The target is glutathione-dependent formaldehyde-activating protein from Alphaproteobacteria.

Target sequence: MFDEAERRGGCLCGAIRYRLLTEPYDAGYCHCRMCQLSSGAPATVFATVPRADFLLEKGDLVCRRSSDIGERWFCGDCGTPIAMVVDHAPDEIDFTVVTLDDSIDLPPRFHIWRESRIGWFDTIDALPRHERSRPQTGSPMHDAMAKRHPIHAG

Starting nanobody binder, numbered sequentially along the chain: EVQLLESGGGLVQPGGSLRLSCAASGFTLEKYAMSWVRQAPGKGPEWVSGISGFLGRAYYAASVKGRFTISRDNSKNTLYLQMNSLRAEDTAVYYCARHEIGTSIENVDPRGQGTLVTVSS

A model of the two together, with the target as the first chain:
Amino acid sequence: MFDEAERRGGCLCGAIRYRLLTEPYDAGYCHCRMCQLSSGAPATVFATVPRADFLLEKGDLVCRRSSDIGERWFCGDCGTPIAMVVDHAPDEIDFTVVTLDDSIDLPPRFHIWRESRIGWFDTIDALPRHERSRPQTGSPMHDAMAKRHPIHAG
Amino acid sequence: EVQLLESGGGLVQPGGSLRLSCAASGFTLEKYAMSWVRQAPGKGPEWVSGISGFLGRAYYAASVKGRFTISRDNSKNTLYLQMNSLRAEDTAVYYCARHEIGTSIENVDPRGQGTLVTVSS
């Protein structure tokens, strides 16, 4: 069986259950317009795992190609947004952190796409704040996000 | 192009063993969750075993747990299923399948021709 370090999550209605097989990285707030529209929230917290480490144990996700840059995956029964895959980083999956059964020890570490921030929404923290994507890290998995303009994606 | 080629099936007596192979091409096998699915004559597909994650964590259906072992050799881009203590109810066409992001382990869609395993005395 899986060890106790593995994290589990799912949708509101219970039709979707997933498991993460490695520790997620790059947890952050995304204020981009696509995240606002797809969730109906002023910002969404995503984190990343390699594609092979996102295991869908129960139910099938519905896919919507909402833009030229990638796909969004959600529960077809209740609408809960679960994940996003961007086209130029196909070996990674970004999942919605708050859909984990327990997300207390995976807090966001930065804010991105603040140029689209809803003016009445902010958080009280000292986290790094980026107007668009984070600067290039030299990692192919992370650098793909630096080139997107989300306002026109969706 | 993604291709999966199953082999290693055959006729075996109850209690015997077989090792199935699935040669993958067009993708790096360790980047995806992979499964074995079987379809017995006149029945729907049944998920048998899966392997996923960088460390190659294995999962098994209750009907095969303790008898079957899934493994992969990333240098050969090949998935294996070692089947021991075979029973007549294991008779089926066996397929390997690559998991797509939105498809659960219970609903995988095989893409190869499969390999027939017949367990008969």

All structures and outcomes here come from computation, not from measurement.

## Mutant 1

Problem: True or false: making Leu29→Phe and Leu55→Arg together in the starting binder would favor binding.

Solution: True, as predicted, and this mutant becomes the working design. Neither position 29 in CDR1 nor position 55 in CDR2 holds a steady target contact before or after. In CDR3, Ser104 loses a hydrogen bond to target Gly59, and Ile105 leaves target Leu55. The contacts do not explain the gain, and neither mutation can be credited alone.

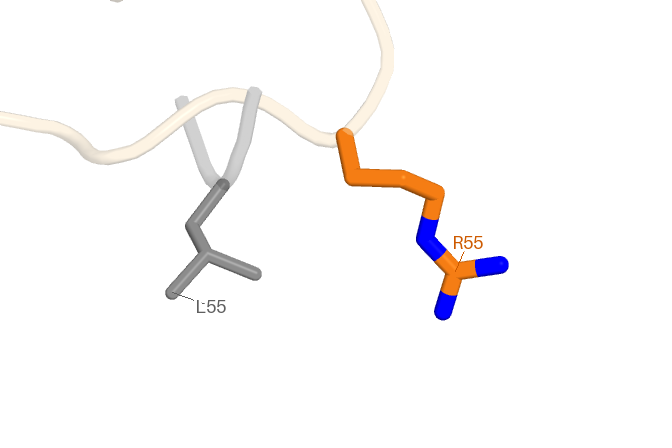
Leu55→Arg, with the old side chain gray and the new one orange; target residues, blue in these close-ups, are too distant to appear. Only one of the repeated predictions is pictured each time, with dashes for its possible hydrogen bonds; the text counts only contacts that most of the models share.

## Mutant 2

Problem: What would Tyr59→Trp in the binder's CDR2 do to target engagement?

Solution: Weaker engagement is predicted, so Tyr59 stays. Tyrosine rests against target Leu21 and Leu55. Tryptophan keeps both and adds target Phe2, while binder Ile105 regains target Leu55. These added contacts leave the loss unexplained.

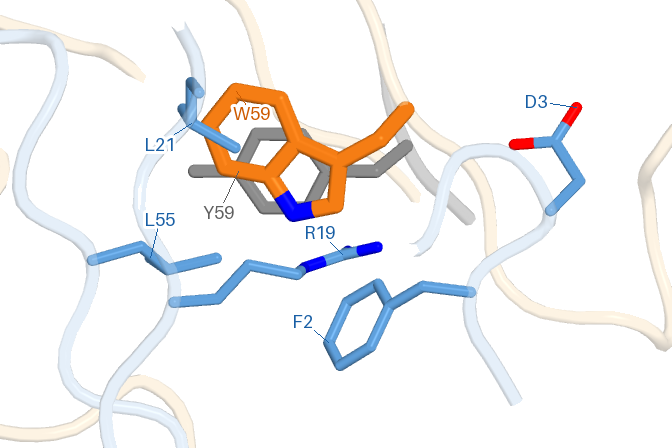
Tyr59→Trp beside target Phe2, Leu21 and Leu55.

## Mutant 3

Problem: Does binding survive Lys31→Gly in CDR1 intact?

Solution: No, it is predicted to weaken, and Lys31 is kept. Lysine lies against target Asp91 and forms a salt bridge with it, whereas glycine only grazes target Arg51 and Ala52. Losing the charge pair is the likely cost.

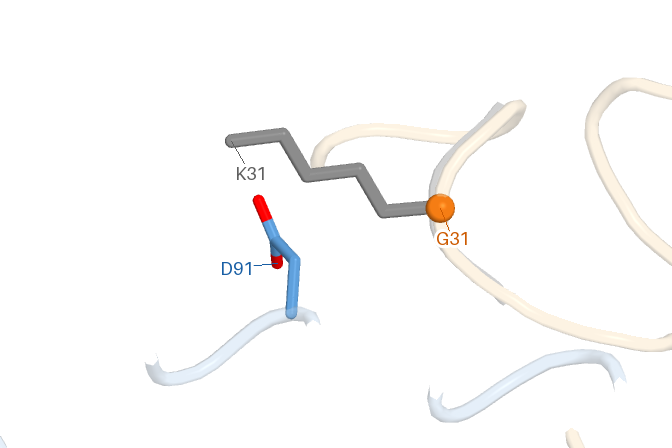
Lys31→Gly beside target Asp91.

## Mutant 4

Problem: How should Ser104→Lys in CDR3 compare with the working design?

Solution: Predicted binding is severely impaired, so Ser104 stays. Serine nestles against target Leu56, Lys58 and Gly59, and hydrogen-bonds to target Asp60 through both backbone and side chain. The mutant cannot be placed reliably on the target, but lysine is plausibly too long for this niche.

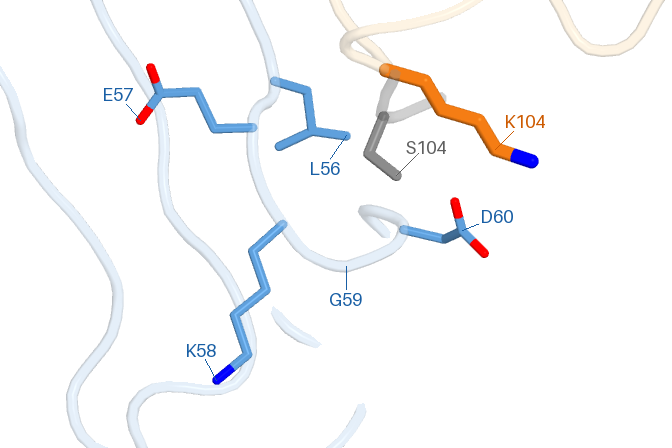
Ser104→Lys along the target stretch from Leu56 to Asp60.

## Mutant 5

Problem: Is Arg57→Val in CDR2 a gain or a loss for binding?

Solution: It is a predicted gain, and Val57 joins the working design. Arginine hydrogen-bonds to the backbone of target Leu21, a residue that valine merely brushes. Meanwhile, binder Arg55 gains a salt bridge with target Asp53. Removing a long, positively charged neighbor may free Arg55 to make that pair.

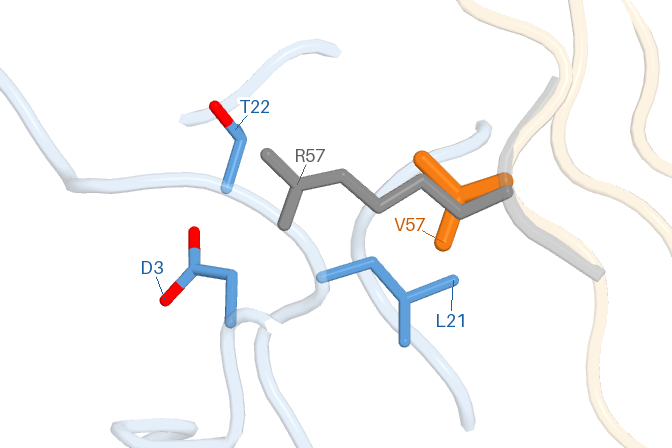
Arg57→Val near target Asp3, Leu21 and Thr22.

## Mutant 6

Problem: Would Ile101→Met in CDR3 disrupt binding?

Solution: Yes, modelled binding is badly disrupted, and Ile101 remains. Isoleucine fits against target Arg51, Trp73 and Val85. Methionine keeps only Trp73 of these and reaches target Ile93. Binder Ile105 picks up target Leu55, but binder Arg55 loses its salt bridge. This largely hydrophobic patch seems to prefer a branched side chain to a flexible, linear one.

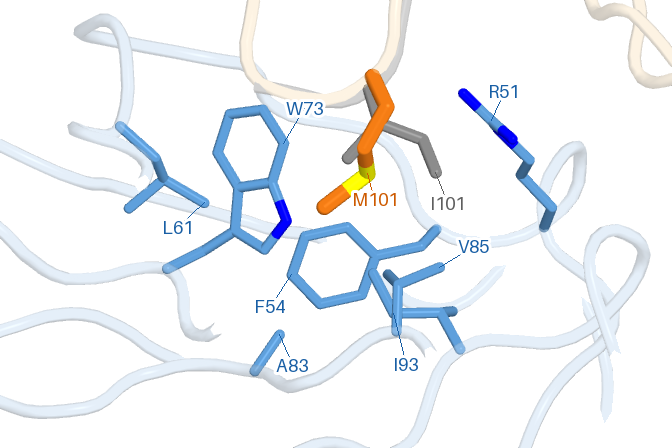
Ile101→Met among target Arg51, Trp73, Val85 and Ile93.

## Mutant 7

Problem: True or false: relative to the working design, Arg55→Val in CDR2 would favor binding.

Solution: False; it is expected to disfavor binding, so Arg55 stays. Here arginine makes a salt bridge with target Asp53 and a hydrogen bond to the backbone of target Leu21. Valine makes no lasting contact, which suggests that reach and positive charge matter at this position.

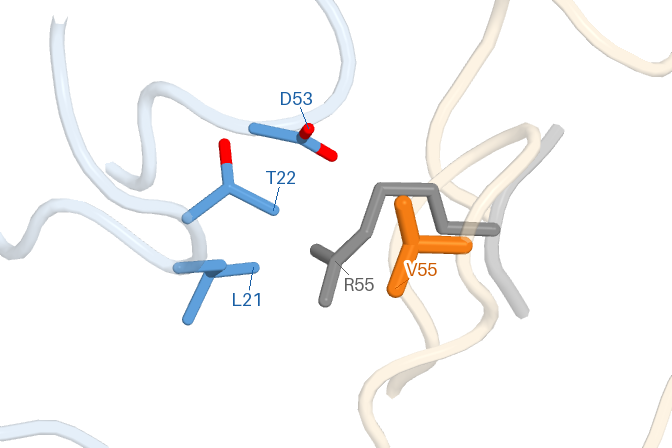
Arg55→Val near target Leu21, Thr22 and Asp53.

## Mutant 8

Problem: What consequence would Gly102→Gln in CDR3 have for target engagement?

Solution: Far weaker engagement is predicted, and Gly102 is retained. Glycine shares a backbone-to-backbone hydrogen bond with target Leu61. The mutant yields no trustworthy bound structure, though such a close backbone approach may leave no room for glutamine.

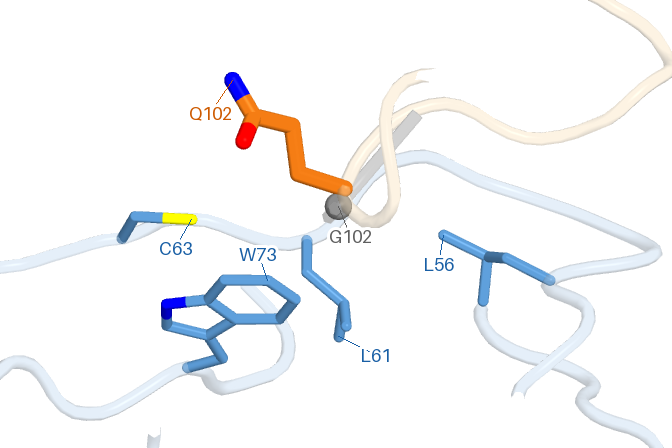
Gly102→Gln beside target Leu56, Leu61, Cys63 and Trp73.

## Mutant 9

Problem: Does binding come through Ser52→Glu in CDR2 and Ile105→Val in CDR3 intact?

Solution: No, computed binding weakens sharply, and neither mutation is kept. Ser52 lightly contacts target Leu21, Ala52 and Asp53. Ile105 pairs its backbone with target Leu56 and leans on target Glu57. The mutant's placement is uncertain. Glutamate might repel target Asp53, or valine might pack less well, but the two effects cannot be separated.

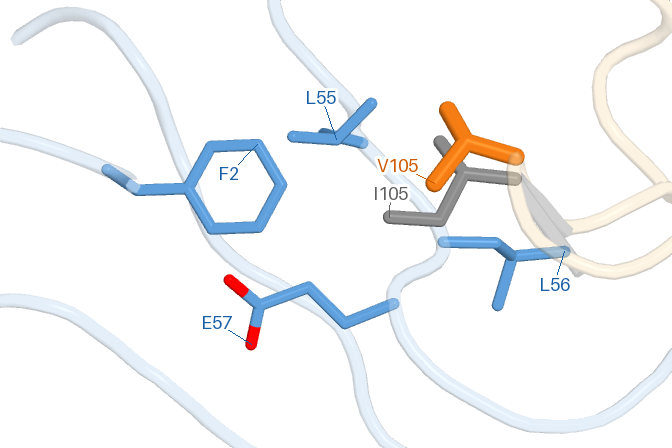
Ile105→Val near target Phe2, Leu55, Leu56 and Glu57.

## Mutant 10

Problem: What binding outcome is expected from Gly53→Asp in CDR2 together with Gly102→Ala in CDR3?

Solution: Binding is expected to be greatly impaired, so both glycines stay. Gly53 skims target Ala52, and Gly102 makes its backbone bond with target Leu61. No dependable arrangement emerges for the mutant. Either new side chain could crowd the interface, and neither can be blamed alone.

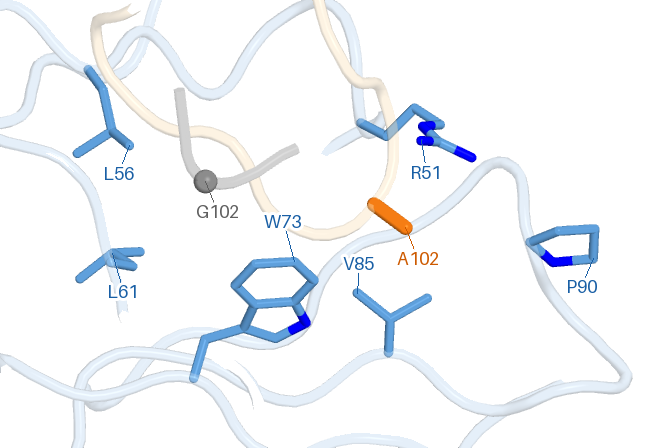
Gly102→Ala, laid onto the earlier design's pose, with target Leu56, Leu61 and Trp73.

## Mutant 11

Problem: Would you call Ser104→Gly in CDR3 a gain or a loss for binding?

Solution: It is a large predicted loss, and Ser104 remains. The new contacts cannot be modelled with confidence, but glycine lacks the hydroxyl that bonds to target Asp60 and may also loosen the loop. Small size alone appears insufficient here.

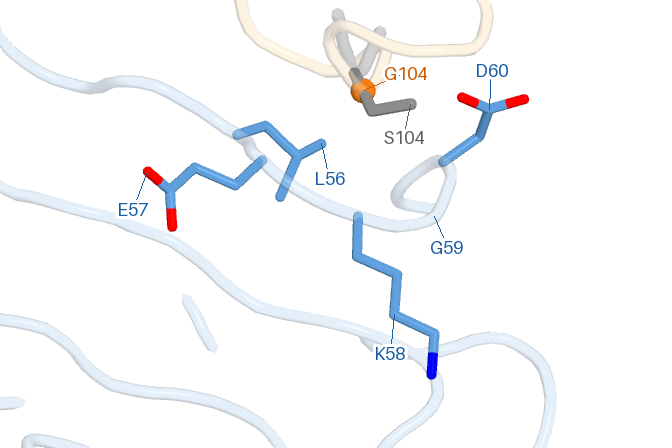
Ser104→Gly beside target Leu56 through Asp60.

## Mutant 12

Problem: Would Val108→Leu in CDR3 disrupt binding?

Solution: No, it enhances predicted binding, and Leu108 enters the working design. Neither residue touches the target consistently, so the contacts offer no explanation. An indirect effect on the shape of CDR3 is possible.

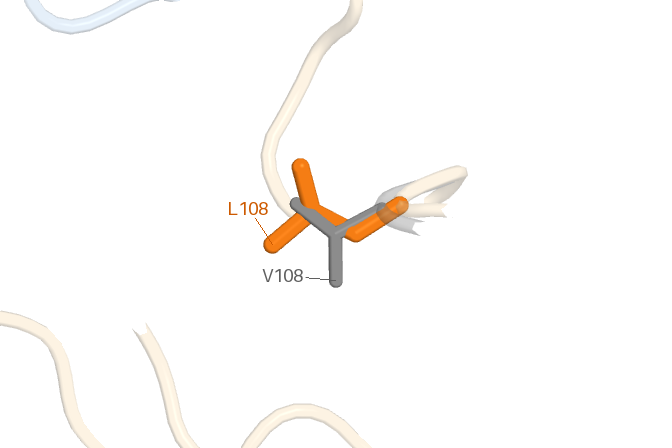
Val108→Leu, with no target residue near enough to be drawn.

## Mutant 13

Problem: True or false: Ser104→Thr in CDR3 would improve on the working design's binding.

Solution: False; it strongly disfavors modelled binding, so serine is kept. Threonine preserves the packing and the backbone bond to target Asp60, but trades the side-chain bond to Asp60 for bonds to the backbone of target Leu56, Glu57 and Lys58. Binder Arg55 gains a bond to target Leu21. However, binder Ile105 loses target Glu57, and binder Glu106 loses target Lys58 and Gly59. The extra methyl group may redirect the hydroxyl and displace its neighbors in the loop.

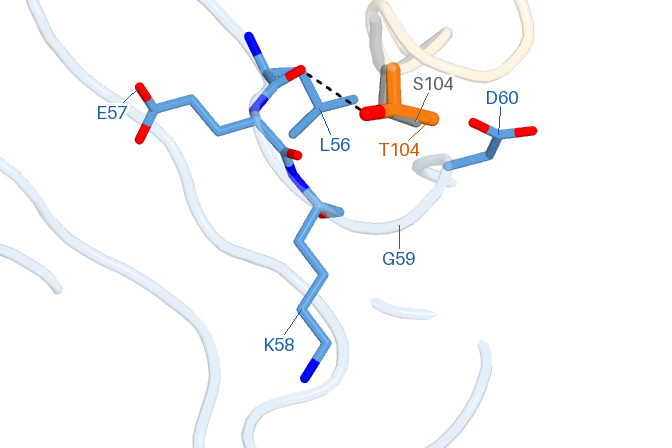
Ser104→Thr with target Leu56, Glu57, Lys58, Gly59 and Asp60.

## Mutant 14

Problem: How would Ile101→Pro in CDR3 affect target engagement?

Solution: Much weaker engagement is expected, and Ile101 stays. Proline still meets target Trp73 but gives up target Arg51 and Val85, and binder Tyr32 also parts from Arg51. The ring probably fills this patch poorly and may constrain the backbone.

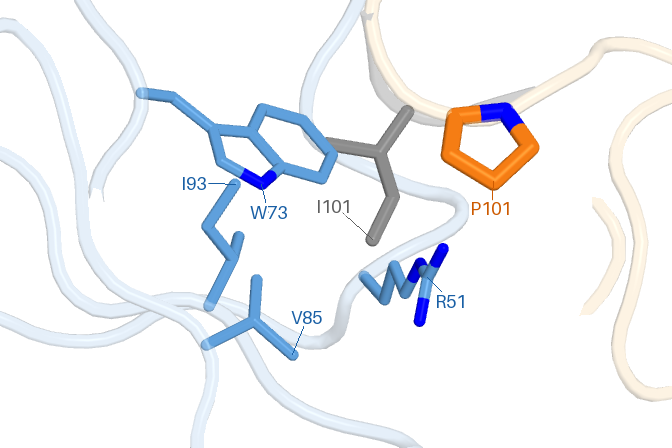
Ile101→Pro among target Arg51, Trp73, Val85 and Ile93.

## Mutant 15

Problem: Does binding survive the pairing of Arg55→Gly in CDR2 with Asn107→Trp in CDR3?

Solution: No, predicted binding falls steeply, and both mutations are dropped. They remove the side chains behind Arg55's salt bridge to target Asp53 and Asn107's hydrogen bond and packing with target Asp60. The mutant has no reliable bound position, and each mutation's share of the loss is unknown.

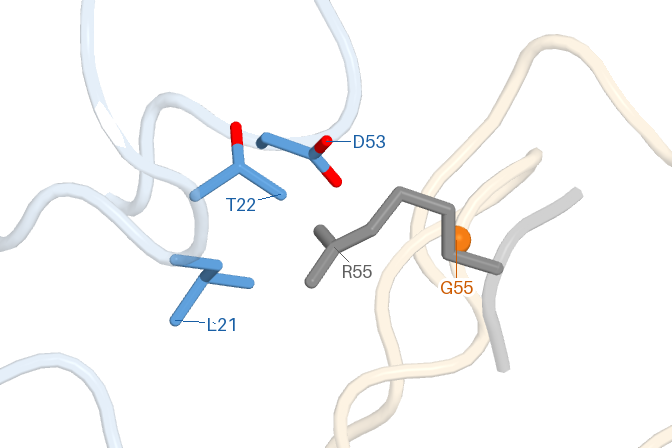
Arg55→Gly near target Leu21, Thr22 and Asp53.

## Mutant 16

Problem: Relative to the working design, what is expected of Gly53→Met in CDR2?

Solution: Computed binding is heavily impaired, so Gly53 stays. Methionine presses against target Ala52, which glycine only grazes, and binder Ser104 gains packing with target Glu57 and hydrogen bonds to target Gly59. Yet in CDR1, Lys31 loses its packing and salt bridge with target Asp91, and Tyr32 leaves target Arg51. The added bulk may tilt CDR1 away.

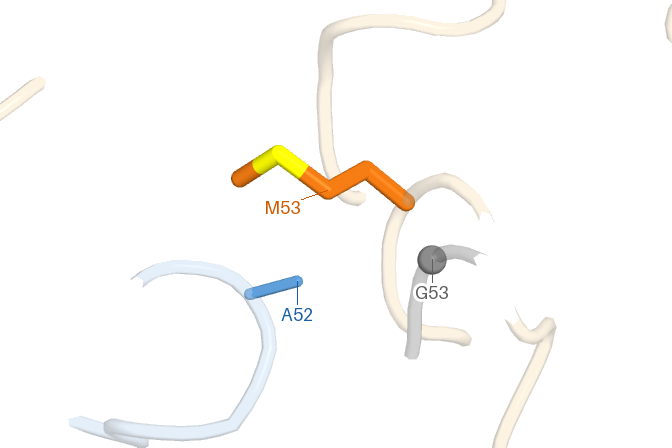
Gly53→Met beside target Ala52.

## What the target wants

The best design of the series carries Leu29→Phe, Leu55→Arg, Arg57→Val and Val108→Leu. Its predicted binding is far better than the starting binder's, and its interface is modelled with moderate confidence.

Final sequence: EVQLLESGGGLVQPGGSLRLSCAASGFTFEKYAMSWVRQAPGKGPEWVSGISGFRGVAYYAASVKGRFTISRDNSKNTLYLQMNSLRAEDTAVYYCARHEIGTSIENLDPRGQGTLVTVSS

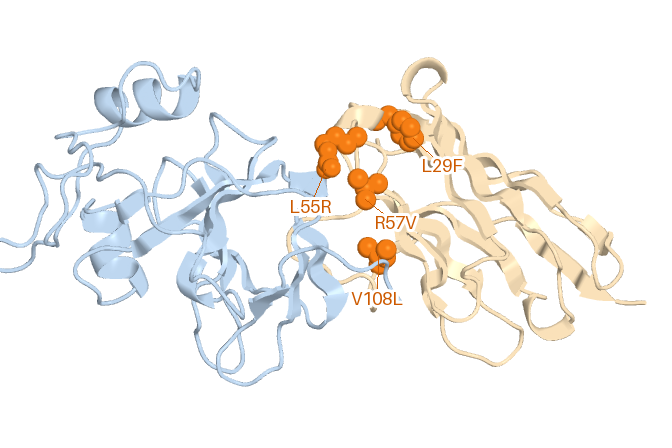
The final complex, with the target pale blue, the binder pale orange and the side chains that differ from the start as orange spheres.

The predictions favor a closely fitted CDR3. Branched, hydrophobic Ile101 sits against target Arg51, Trp73 and Val85, Gly102 pairs with the backbone of target Leu61, and the small hydroxyl side chain of Ser104 bonds to target Asp60. Binder Ile105, Glu106 and Asn107 extend the contact along target Leu56 to Asp60.

Around that core, they favor long, positive side chains at binder positions 31 and 55, facing target Asp91 and Asp53 respectively, and tyrosine over tryptophan at binder position 59. Binder Val57 and Leu108 are preferred despite little or no direct contact.

The predictions argue against replacing the binder's Ile101 or Ser104, adding bulk at its Gly53 or Gly102, or removing either salt bridge. Even conservative swaps can be costly in the CDR3 core, and added contacts do not guarantee better predicted binding.